A nanobody against a PH domain-like protein from Neocallimastigaceae

The surface covered by the nanobody was made mostly of β-strands. It offered a patch of aromatic and aliphatic side chains, bordered by acidic and polar groups and by backbone available for hydrogen bonding. The target was a PH domain-like protein from Neocallimastigaceae, possibly one domain of a longer chain.

Target sequence: MDTAQKHAINLSVLKRYDNSITTIIESSSHVVVYSFEPSLQTWKKKGIEGTMFIFRRTKEPTTGFLVMNRLTPDNLIVYITSNMEIEISGDFVIYKTADDDVNGLWIYEAKDRERVGALLQEYALKI

Starting nanobody: DVQLVESGGGLVQPGGSLRLSCAASESIDINGISAWYRQGPGEQRELVAVIFGRSIESYADSVKGRFTISRDNAKNMVYLLMSNLRPEDTAVYYCNRGLQGPWGQGTQVTVSS

A model of the two together, with the target as the first chain:
Amino acid sequence: MDTAQKHAINLSVLKRYDNSITTIIESSSHVVVYSFEPSLQTWKKKGIEGTMFIFRRTKEPTTGFLVMNRLTPDNLIVYITSNMEIEISGDFVIYKTADDDVNGLWIYEAKDRERVGALLQEYALKI
Amino acid sequence: DVQLVESGGGLVQPGGSLRLSCAASESIDINGISAWYRQGPGEQRELVAVIFGRSIESYADSVKGRFTISRDNAKNMVYLLMSNLRPEDTAVYYCNRGLQGPWGQGTQVTVSS
């Protein structure tokens, strides 16, 4: 199966989750999602890990990311707003949601970490 | 091999302020994690504040609105600004460059009238 066929299949899968998705901007093959628990003084896995896709869609916010969970049917989808705080920190891309929860994307592929983090930061700065 | 040195502790009256400082023997990564912990008499060490990278902060509920963590990458320093101090804030305060050891000697903060 060539790259174009894989891309089309992945896009069709993402559209089942959000039909307004039009484009896959980037992907990373192995991402583990954590939440920070201040009372426990640690990062706790959210039970979500798998391929991450950065996507564009027709509705506002026009960008987001999805982690296609290998563990359960419950995927993570996050829409990137203009006020979203995103930091690159070690092996993590860290983001804060509107409810002040701090989350981390642990990115296995070292080549992907800075590129994914920089793209997410770029999209969060756009209106 | 990174050594962390806490300073700025002391005796202060309730309602007072202190700024704690944390110096590291090696450059602090601009994208790194820095944290403050404290341990009161007979208590376990607890997280007080953490900063992820440049700007993402998280605080223990007991100190929200009173304490502020910050960093100065040019000086290789991490700070904890403590205001409206209470007797229950009395503890040895430790800085850390992650969410696990190693630990320094700490700096004593005593809040007493």

All structures and changes in binding were computed, and none was measured in the laboratory. Residues are numbered sequentially along each chain, not by an antibody scheme.

The target's F36, W43, I94 and V102 formed the nonpolar patch, with P38 and Q41 on one side and the stretch from E85 to G90 on another. The nanobody met this surface chiefly through CDR2, helped by CDR1, CDR3 and the framework. Each round altered the running best, initially the starting nanobody.

Round 1 introduced N31P/S55Y. In CDR1, N31 had rested against the target's I88 and made a backbone hydrogen bond to S89, while S55 in CDR2 had hydrogen-bonded twice to the target's E87. Benchmarked against the running best, the variant ranked lower for predicted binding. No reliable pose emerged. Proline lacks an amide hydrogen and tyrosine is much bulkier than serine, so either could have disrupted these bonds.

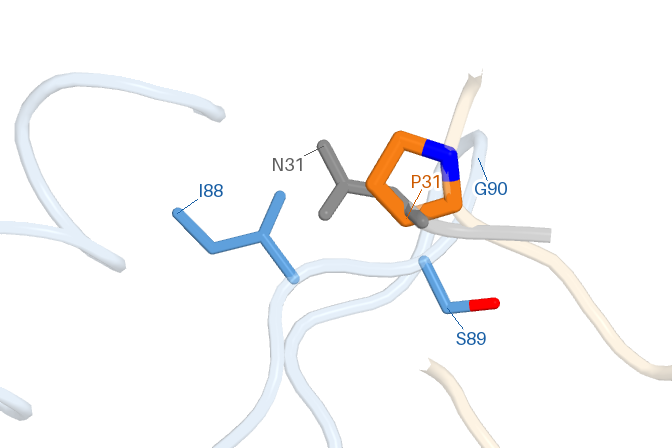
N31P laid onto the earlier pose near target I88, S89 and G90, with the old side chain gray, the new one orange and target residues blue. Dashes in these pictures mark polar contacts in a single prediction; the text follows the consensus of the predictions, so the two can differ.

Round 2 evaluated I30S/G98S, in CDR1 and CDR3, where neither residue had lasting contact with the target. The result was predicted to bind more tightly and became the running best. Neither serine made steady contact either, so the interface did not explain the gain.

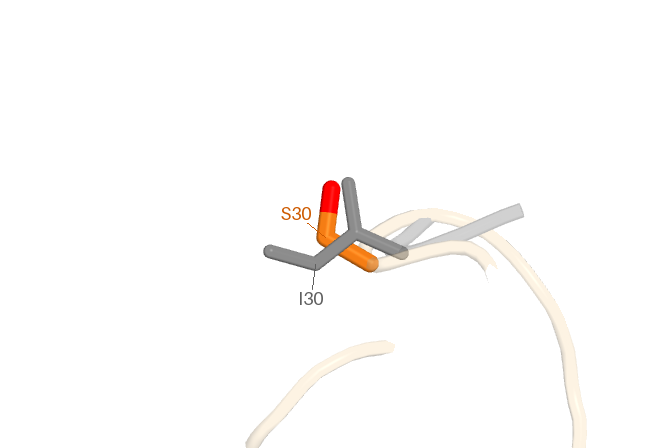
I30S, with no target residue near enough to be drawn.

Round 3 made F52D/S58G/Y59P in CDR2. F52 had lain against the target's F36, W43, I94 and V102, S58 had touched F36, and Y59 had grazed P38. Predicted binding was judged far worse, and the variant could not be placed with confidence. A carboxylate in the nonpolar patch was probably costly, though glycine and proline may also have unsettled the backbone.

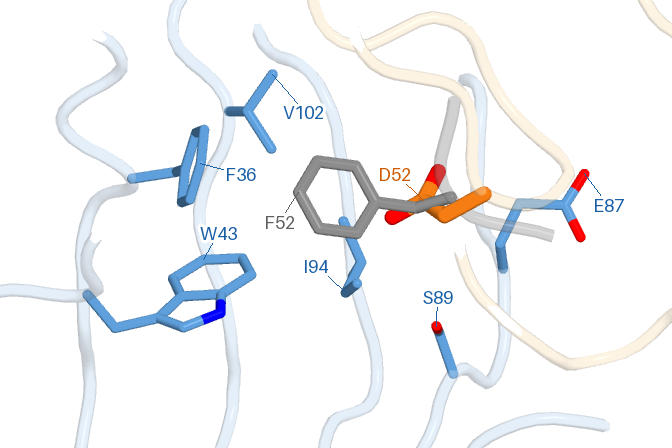
F52D laid onto the earlier pose among target F36, W43, I94 and V102.

Round 4 combined V50L/S55A/I56T in CDR2. V50 had touched the target's F36, S55 had bonded to E87, and I56 had spanned target residues E85, I86, E87, I94, Y95 and V102. The predicted verdict was severe impairment, with no dependable pose. Alanine removed a bonding hydroxyl and threonine offered less nonpolar surface, both plausible losses.

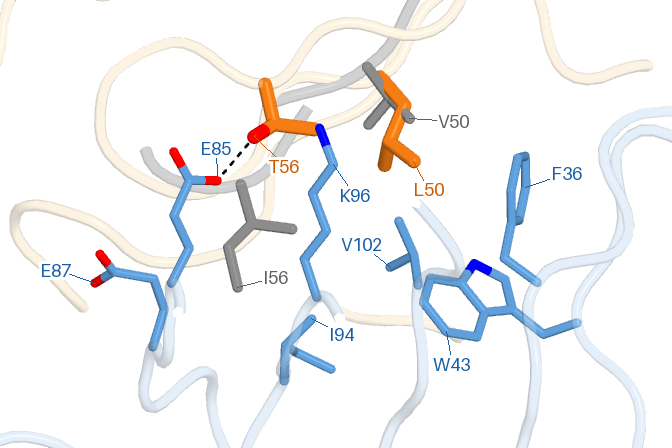
I56T and V50L near target F36, E87, I94 and V102.

Round 5 tried N31G/L99I, replacing the asparagine beside the target's I88 and S89 and the CDR3 leucine on its F36. The variant ranked below the running best for predicted binding. G31 kept the bond to S89 but left I88, and I99 only brushed the target's Q41. The binder's I56 traded target Y95 for K96, and its S58 came off F36. Thinner coverage of F36 may have been the cost.

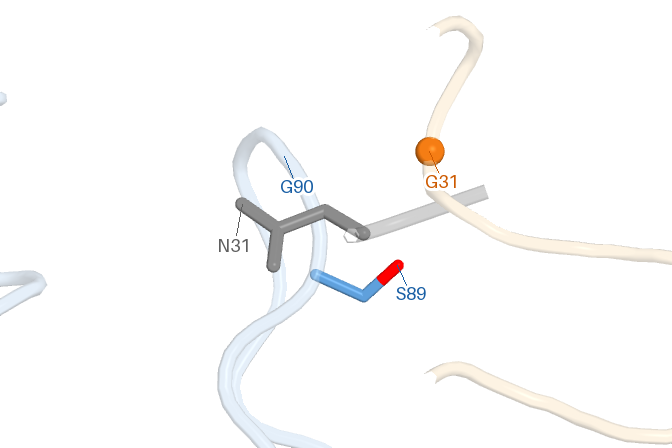
N31G near target S89 and G90, with the old binder laid onto the new pose.

Round 6 evaluated D29S/S58A. D29 in CDR1 had made no persistent contact, and S58 had touched the target's F36. The variant was expected to bind about as tightly as the running best, which was retained. S29 stayed clear of the target and A58 still met F36, suggesting that the serine hydroxyl contributed little.

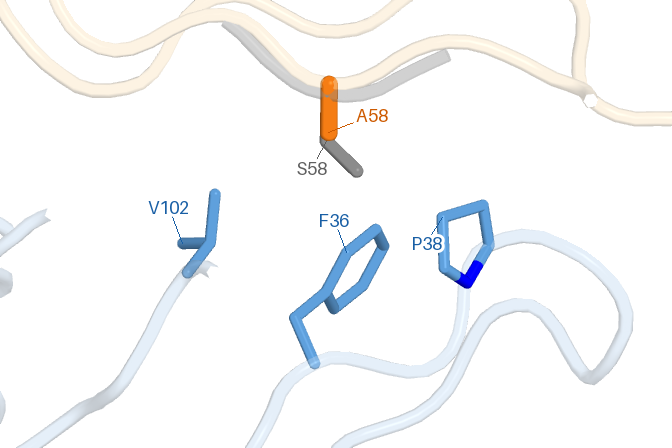
S58A beside target F36, P38 and V102.

Round 7 introduced F52R/L99Y, at two residues that had both leaned on the target's F36. Computed binding was judged much worse, and no trustworthy pose was found. Burying arginine's charge in the nonpolar patch was a likely penalty, although tyrosine may also have fitted poorly.

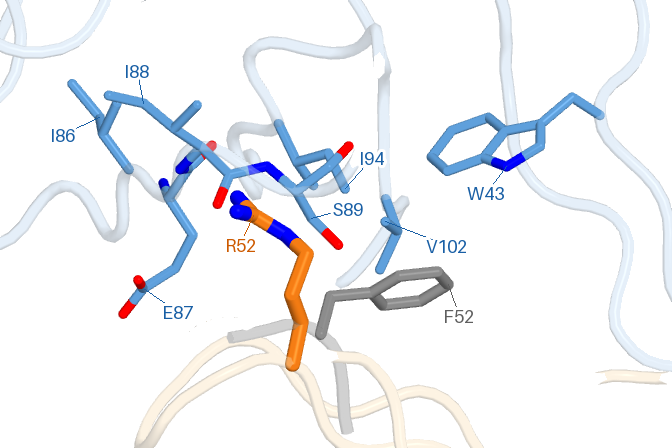
F52R laid onto the earlier pose near target W43, E87, I94 and V102.

Round 8 made I33Y/G53L/I56V. I33 in CDR1 had grazed the target's S89, G53 in CDR2 had skimmed its E87 and S89, and I56 had stretched from target E85 to V102. The prediction was a large impairment, without a settled pose. Added bulk may have crowded the area around S89, while valine shortened a side chain with broad contacts.

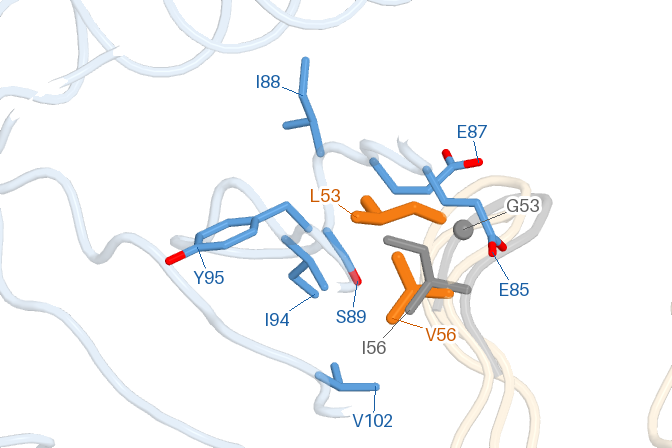
I56V and G53L laid onto the earlier pose near target E87, S89, I94 and V102.

Round 9 combined V50I/F52L/G53I, at residues lying on the target's F36, in its nonpolar patch and beside its E87, respectively. The variant ranked far lower for predicted binding, and its placement was uncertain. Nonpolar character alone was apparently insufficient: leucine lacks a flat ring, and isoleucine needs room and backbone angles different from glycine's.

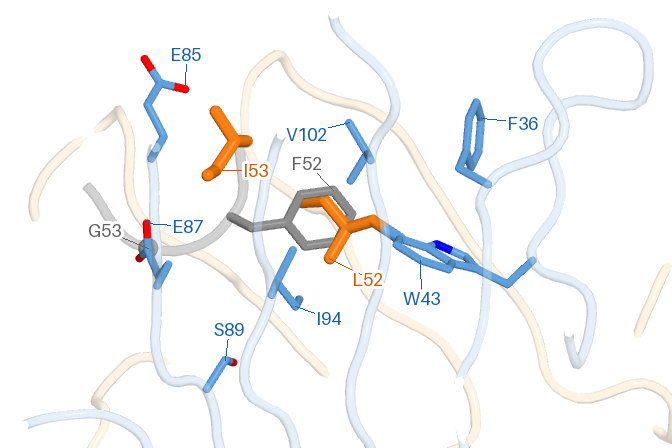
F52L and G53I near target F36, W43, E87 and I94.

Round 10 evaluated N31G/I33L/S58W. N31 had engaged the target's I88 and S89, I33 had brushed S89, and S58 had met F36. This nanobody was predicted to be a tighter binder and became the running best. W58 covered both F36 and P38 of the target, while G31 and L33 touched it only lightly. The binder's L99 gained target Q41 and T42, though its L47 left P38 and its I56 left V102. The broad indole ring plausibly helped, but its effect was not isolated.

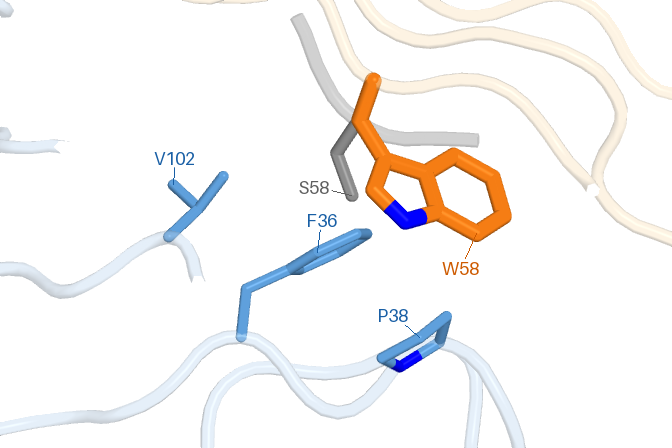
S58W beside target F36, P38 and V102.

Round 11 tried G31W/G32N/R54D. Both CDR1 glycines had skimmed the target's S89, and R54 in CDR2 had formed a salt bridge and a backbone hydrogen bond with its E87. Predicted binding was judged worse. W31 and N32 still only grazed S89, and the binder's I56 regained target V102. D54 kept the backbone bond but set a negative charge beside E87, probably turning attraction into repulsion.

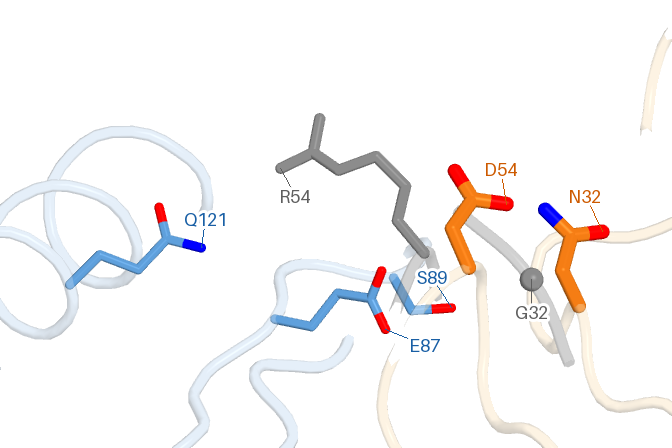
R54D and G32N near target E87 and S89.

Round 12 introduced G31Y/I56H/L99Y. G31 had lightly touched the target's I88 to G90, I56 had lain across its E85 to E87, I94 and K96, and L99 had covered its F36, Q41 and T42. The computed verdict was heavy impairment, and no reliable pose remained. Rigid rings with polar groups may have fitted badly where aliphatic chains had sat.

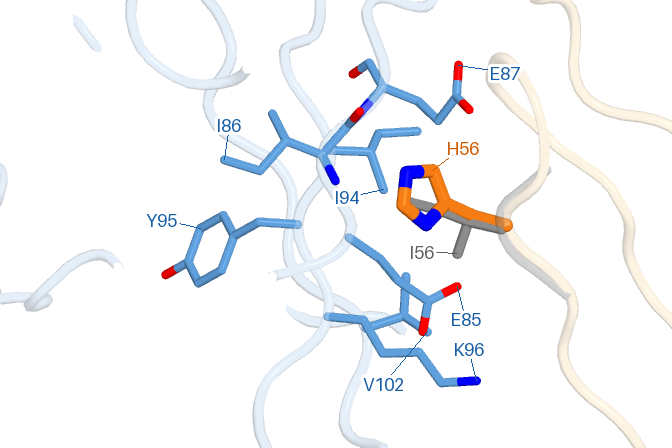
I56H laid onto the earlier pose near target E85, E87, I94 and K96.

Round 13 made L33A/F52S/G53S. L33 had brushed the target's W43 and S89, F52 had filled its nonpolar patch, and G53 had sat near its E87 and S89. The variant ranked well below the running best for predicted binding and had no convincing pose. Serine at 52 would have left much of the patch uncovered, the likeliest of several explanations.

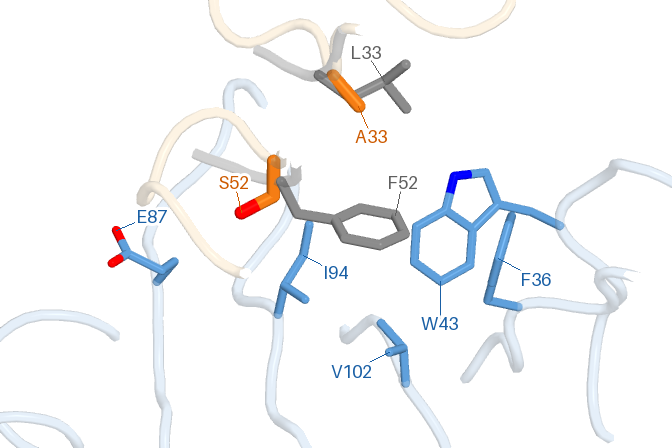
F52S and L33A laid onto the earlier pose near target F36, W43, I94 and V102.

Round 14 evaluated G31N/I56L/Q100S. G31 had skimmed the target's I88 to G90, I56 had rested on its E85 to E87, I94 and K96, and Q100 in CDR3 had grazed its Q41. The result was expected to bind more tightly and became the running best. N31 recovered its contacts with the target's I88 and S89 and added a backbone-to-backbone hydrogen bond with G90. L56 gave up target I86 but reached Y95 and V102, and S100 made no steady contact. The binder's W58 also reached V102, and its L47 returned to target P38. Better hydrogen bonding and closer packing may both have contributed.

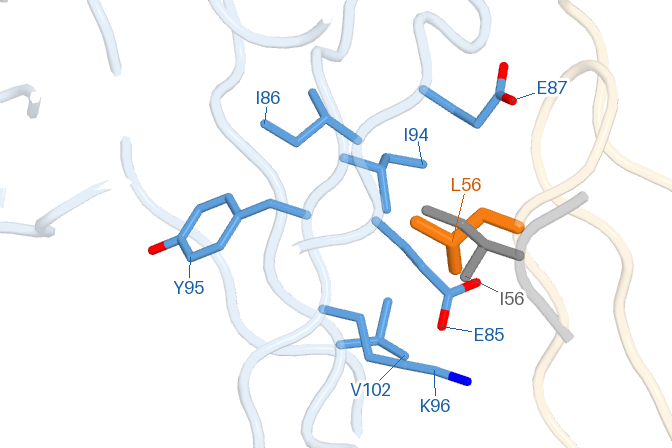
I56L among target E85, E87, I94, Y95, K96 and V102.

Round 15 combined N31G/L56I/L99I. N31 had bonded to the target's S89 and G90, L56 had spanned its E85 to V102, and L99 had covered its F36, Q41 and T42. Modelled binding was judged far worse. G31 lost both bonds, I56 traded target Y95 for I86, and I99 merely brushed target L40 and Q41. The binder's W58 left F36 and V102, and its framework R45 lost a backbone bond to Q41. These losses probably added up.

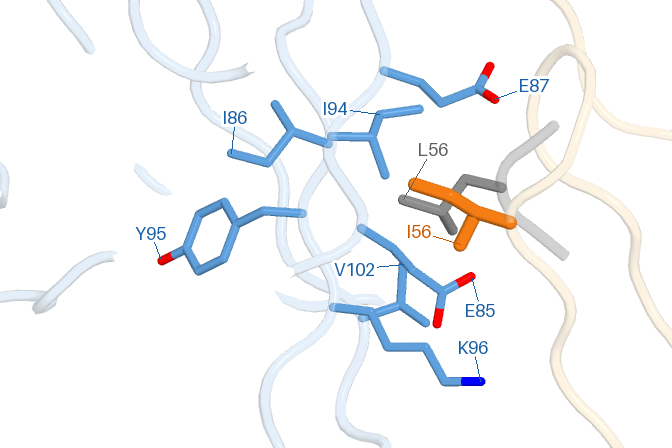
L56I among target E85, I86, I94, Y95 and V102.

Round 16 tried L33R/L56I. L33 had grazed the target's S89, and L56 had held a footprint including its Y95 and V102. The predicted verdict was a large impairment. I56 lost those two contacts and gained target I86, while R33 brushed target F36 and Q41. The binder's V50 gained F36, but its L99 left F36, its L47 left P38 and its R45 lost the bond to Q41. Isoleucine had served in earlier running bests, so a charge near the nonpolar patch may have shared responsibility.

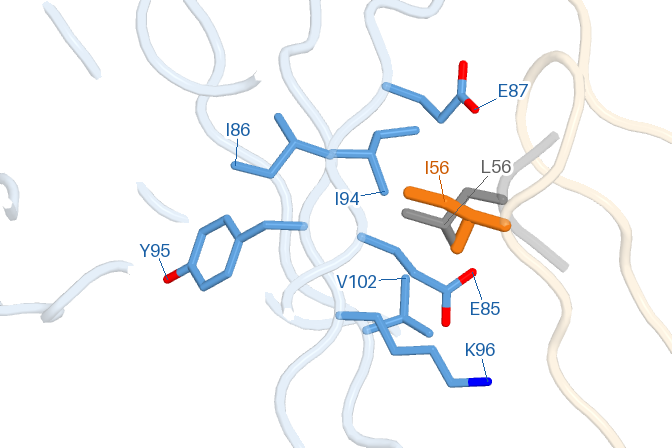
L56I near target I86, E87, I94, Y95 and V102.

Round 17 introduced F52I/S55Y/L99P, at the ring in the target's nonpolar patch, the serine bonded to its E87 and the leucine over its F36, Q41 and T42. The variant ranked far lower for predicted binding and yielded no secure pose. With three contact points altered together, the cause could not be assigned.

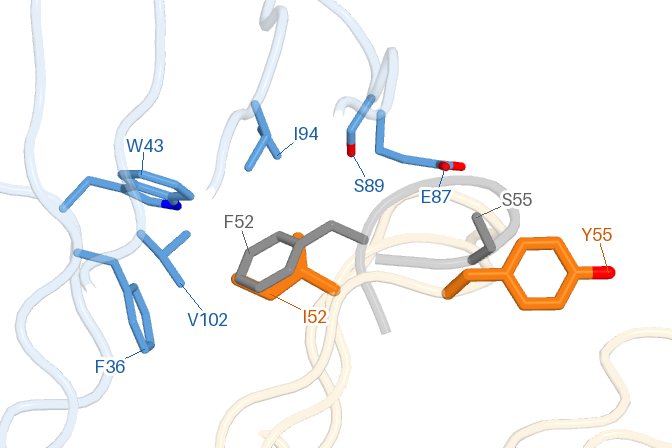
F52I and S55Y near target F36, W43, E87 and I94.

Round 18 evaluated F52W/G53S/L99I. F52 had occupied the target's nonpolar patch, G53 had skimmed its E87 to S89, and L99 had lain on its F36, Q41 and T42. The result was predicted to be a much looser binder, with no credible pose. Tryptophan may have been too large for the site, though the accompanying changes had each appeared in other poorly ranked variants.

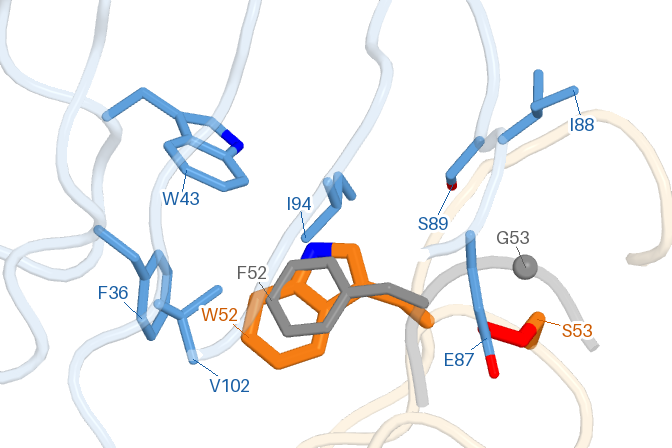
F52W and G53S near target F36, W43, E87, S89 and I94.

Round 19 made G32P/L33N in CDR1, where both residues had lightly touched the target's S89. Predicted binding was judged worse. P32 still grazed S89 and N33 hydrogen-bonded to it, but the binder's N31 lost its bond to target G90, and its L99 left target F36 and Q41. The new bond apparently did not offset these losses, which may have reflected a reshaped loop.

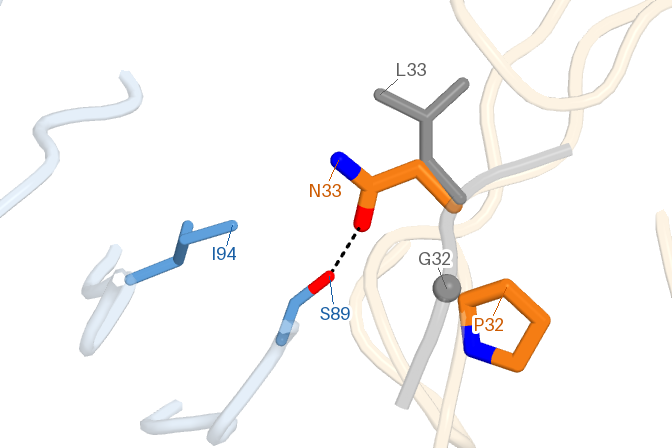
G32P and L33N near target S89 and I94.

The best design overall came from round 14 and carried I30S/I33L/I56L/S58W/G98S/Q100S, with N31 restored. Its predicted binding was far better than that of the starting nanobody, and its interface was modelled with moderate confidence.

Final nanobody: DVQLVESGGGLVQPGGSLRLSCAASESIDSNGLSAWYRQGPGEQRELVAVIFGRSLEWYADSVKGRFTISRDNAKNMVYLLMSNLRPEDTAVYYCNRSLSGPWGQGTQVTVSS

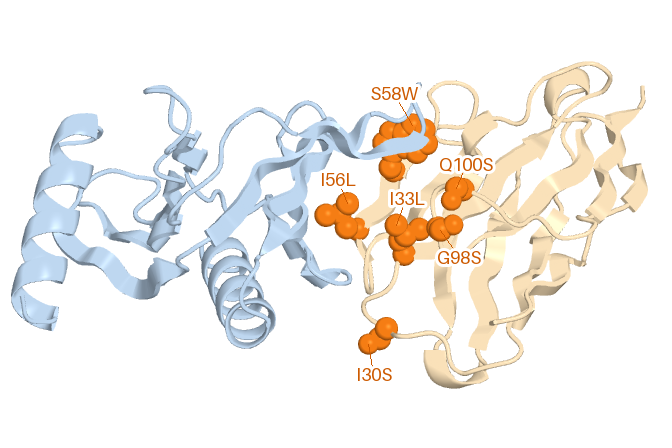
The final complex, with the target pale blue, the binder pale orange and side chains that differ from the start as orange spheres.

The predictions favored thorough nonpolar coverage of the target's F36, W43, I94 and V102. On the binder, this meant phenylalanine at 52, leucine at 56 reaching the target's Y95 and V102, tryptophan at 58 over its F36 and P38, and leucine at 99 across its F36, Q41 and T42. Around this core they favored hydrogen bonds, from the binder's N31 to target S89 and G90, from its R54 and S55 to target E87, and from its E57 to target K96. In the framework, L47 lay on the target's F36 and P38, Y37 and R45 met its Q41, and K64 formed a salt bridge with its D100.

Changes were always made in groups, so preferences at single positions remain inferences. The predictions disfavored every variant that replaced the binder's F52, G53, S55 or L99. They also weighed against smaller or polar residues at 56, proline in CDR1, charge near the nonpolar patch and an acidic side chain beside the target's E87.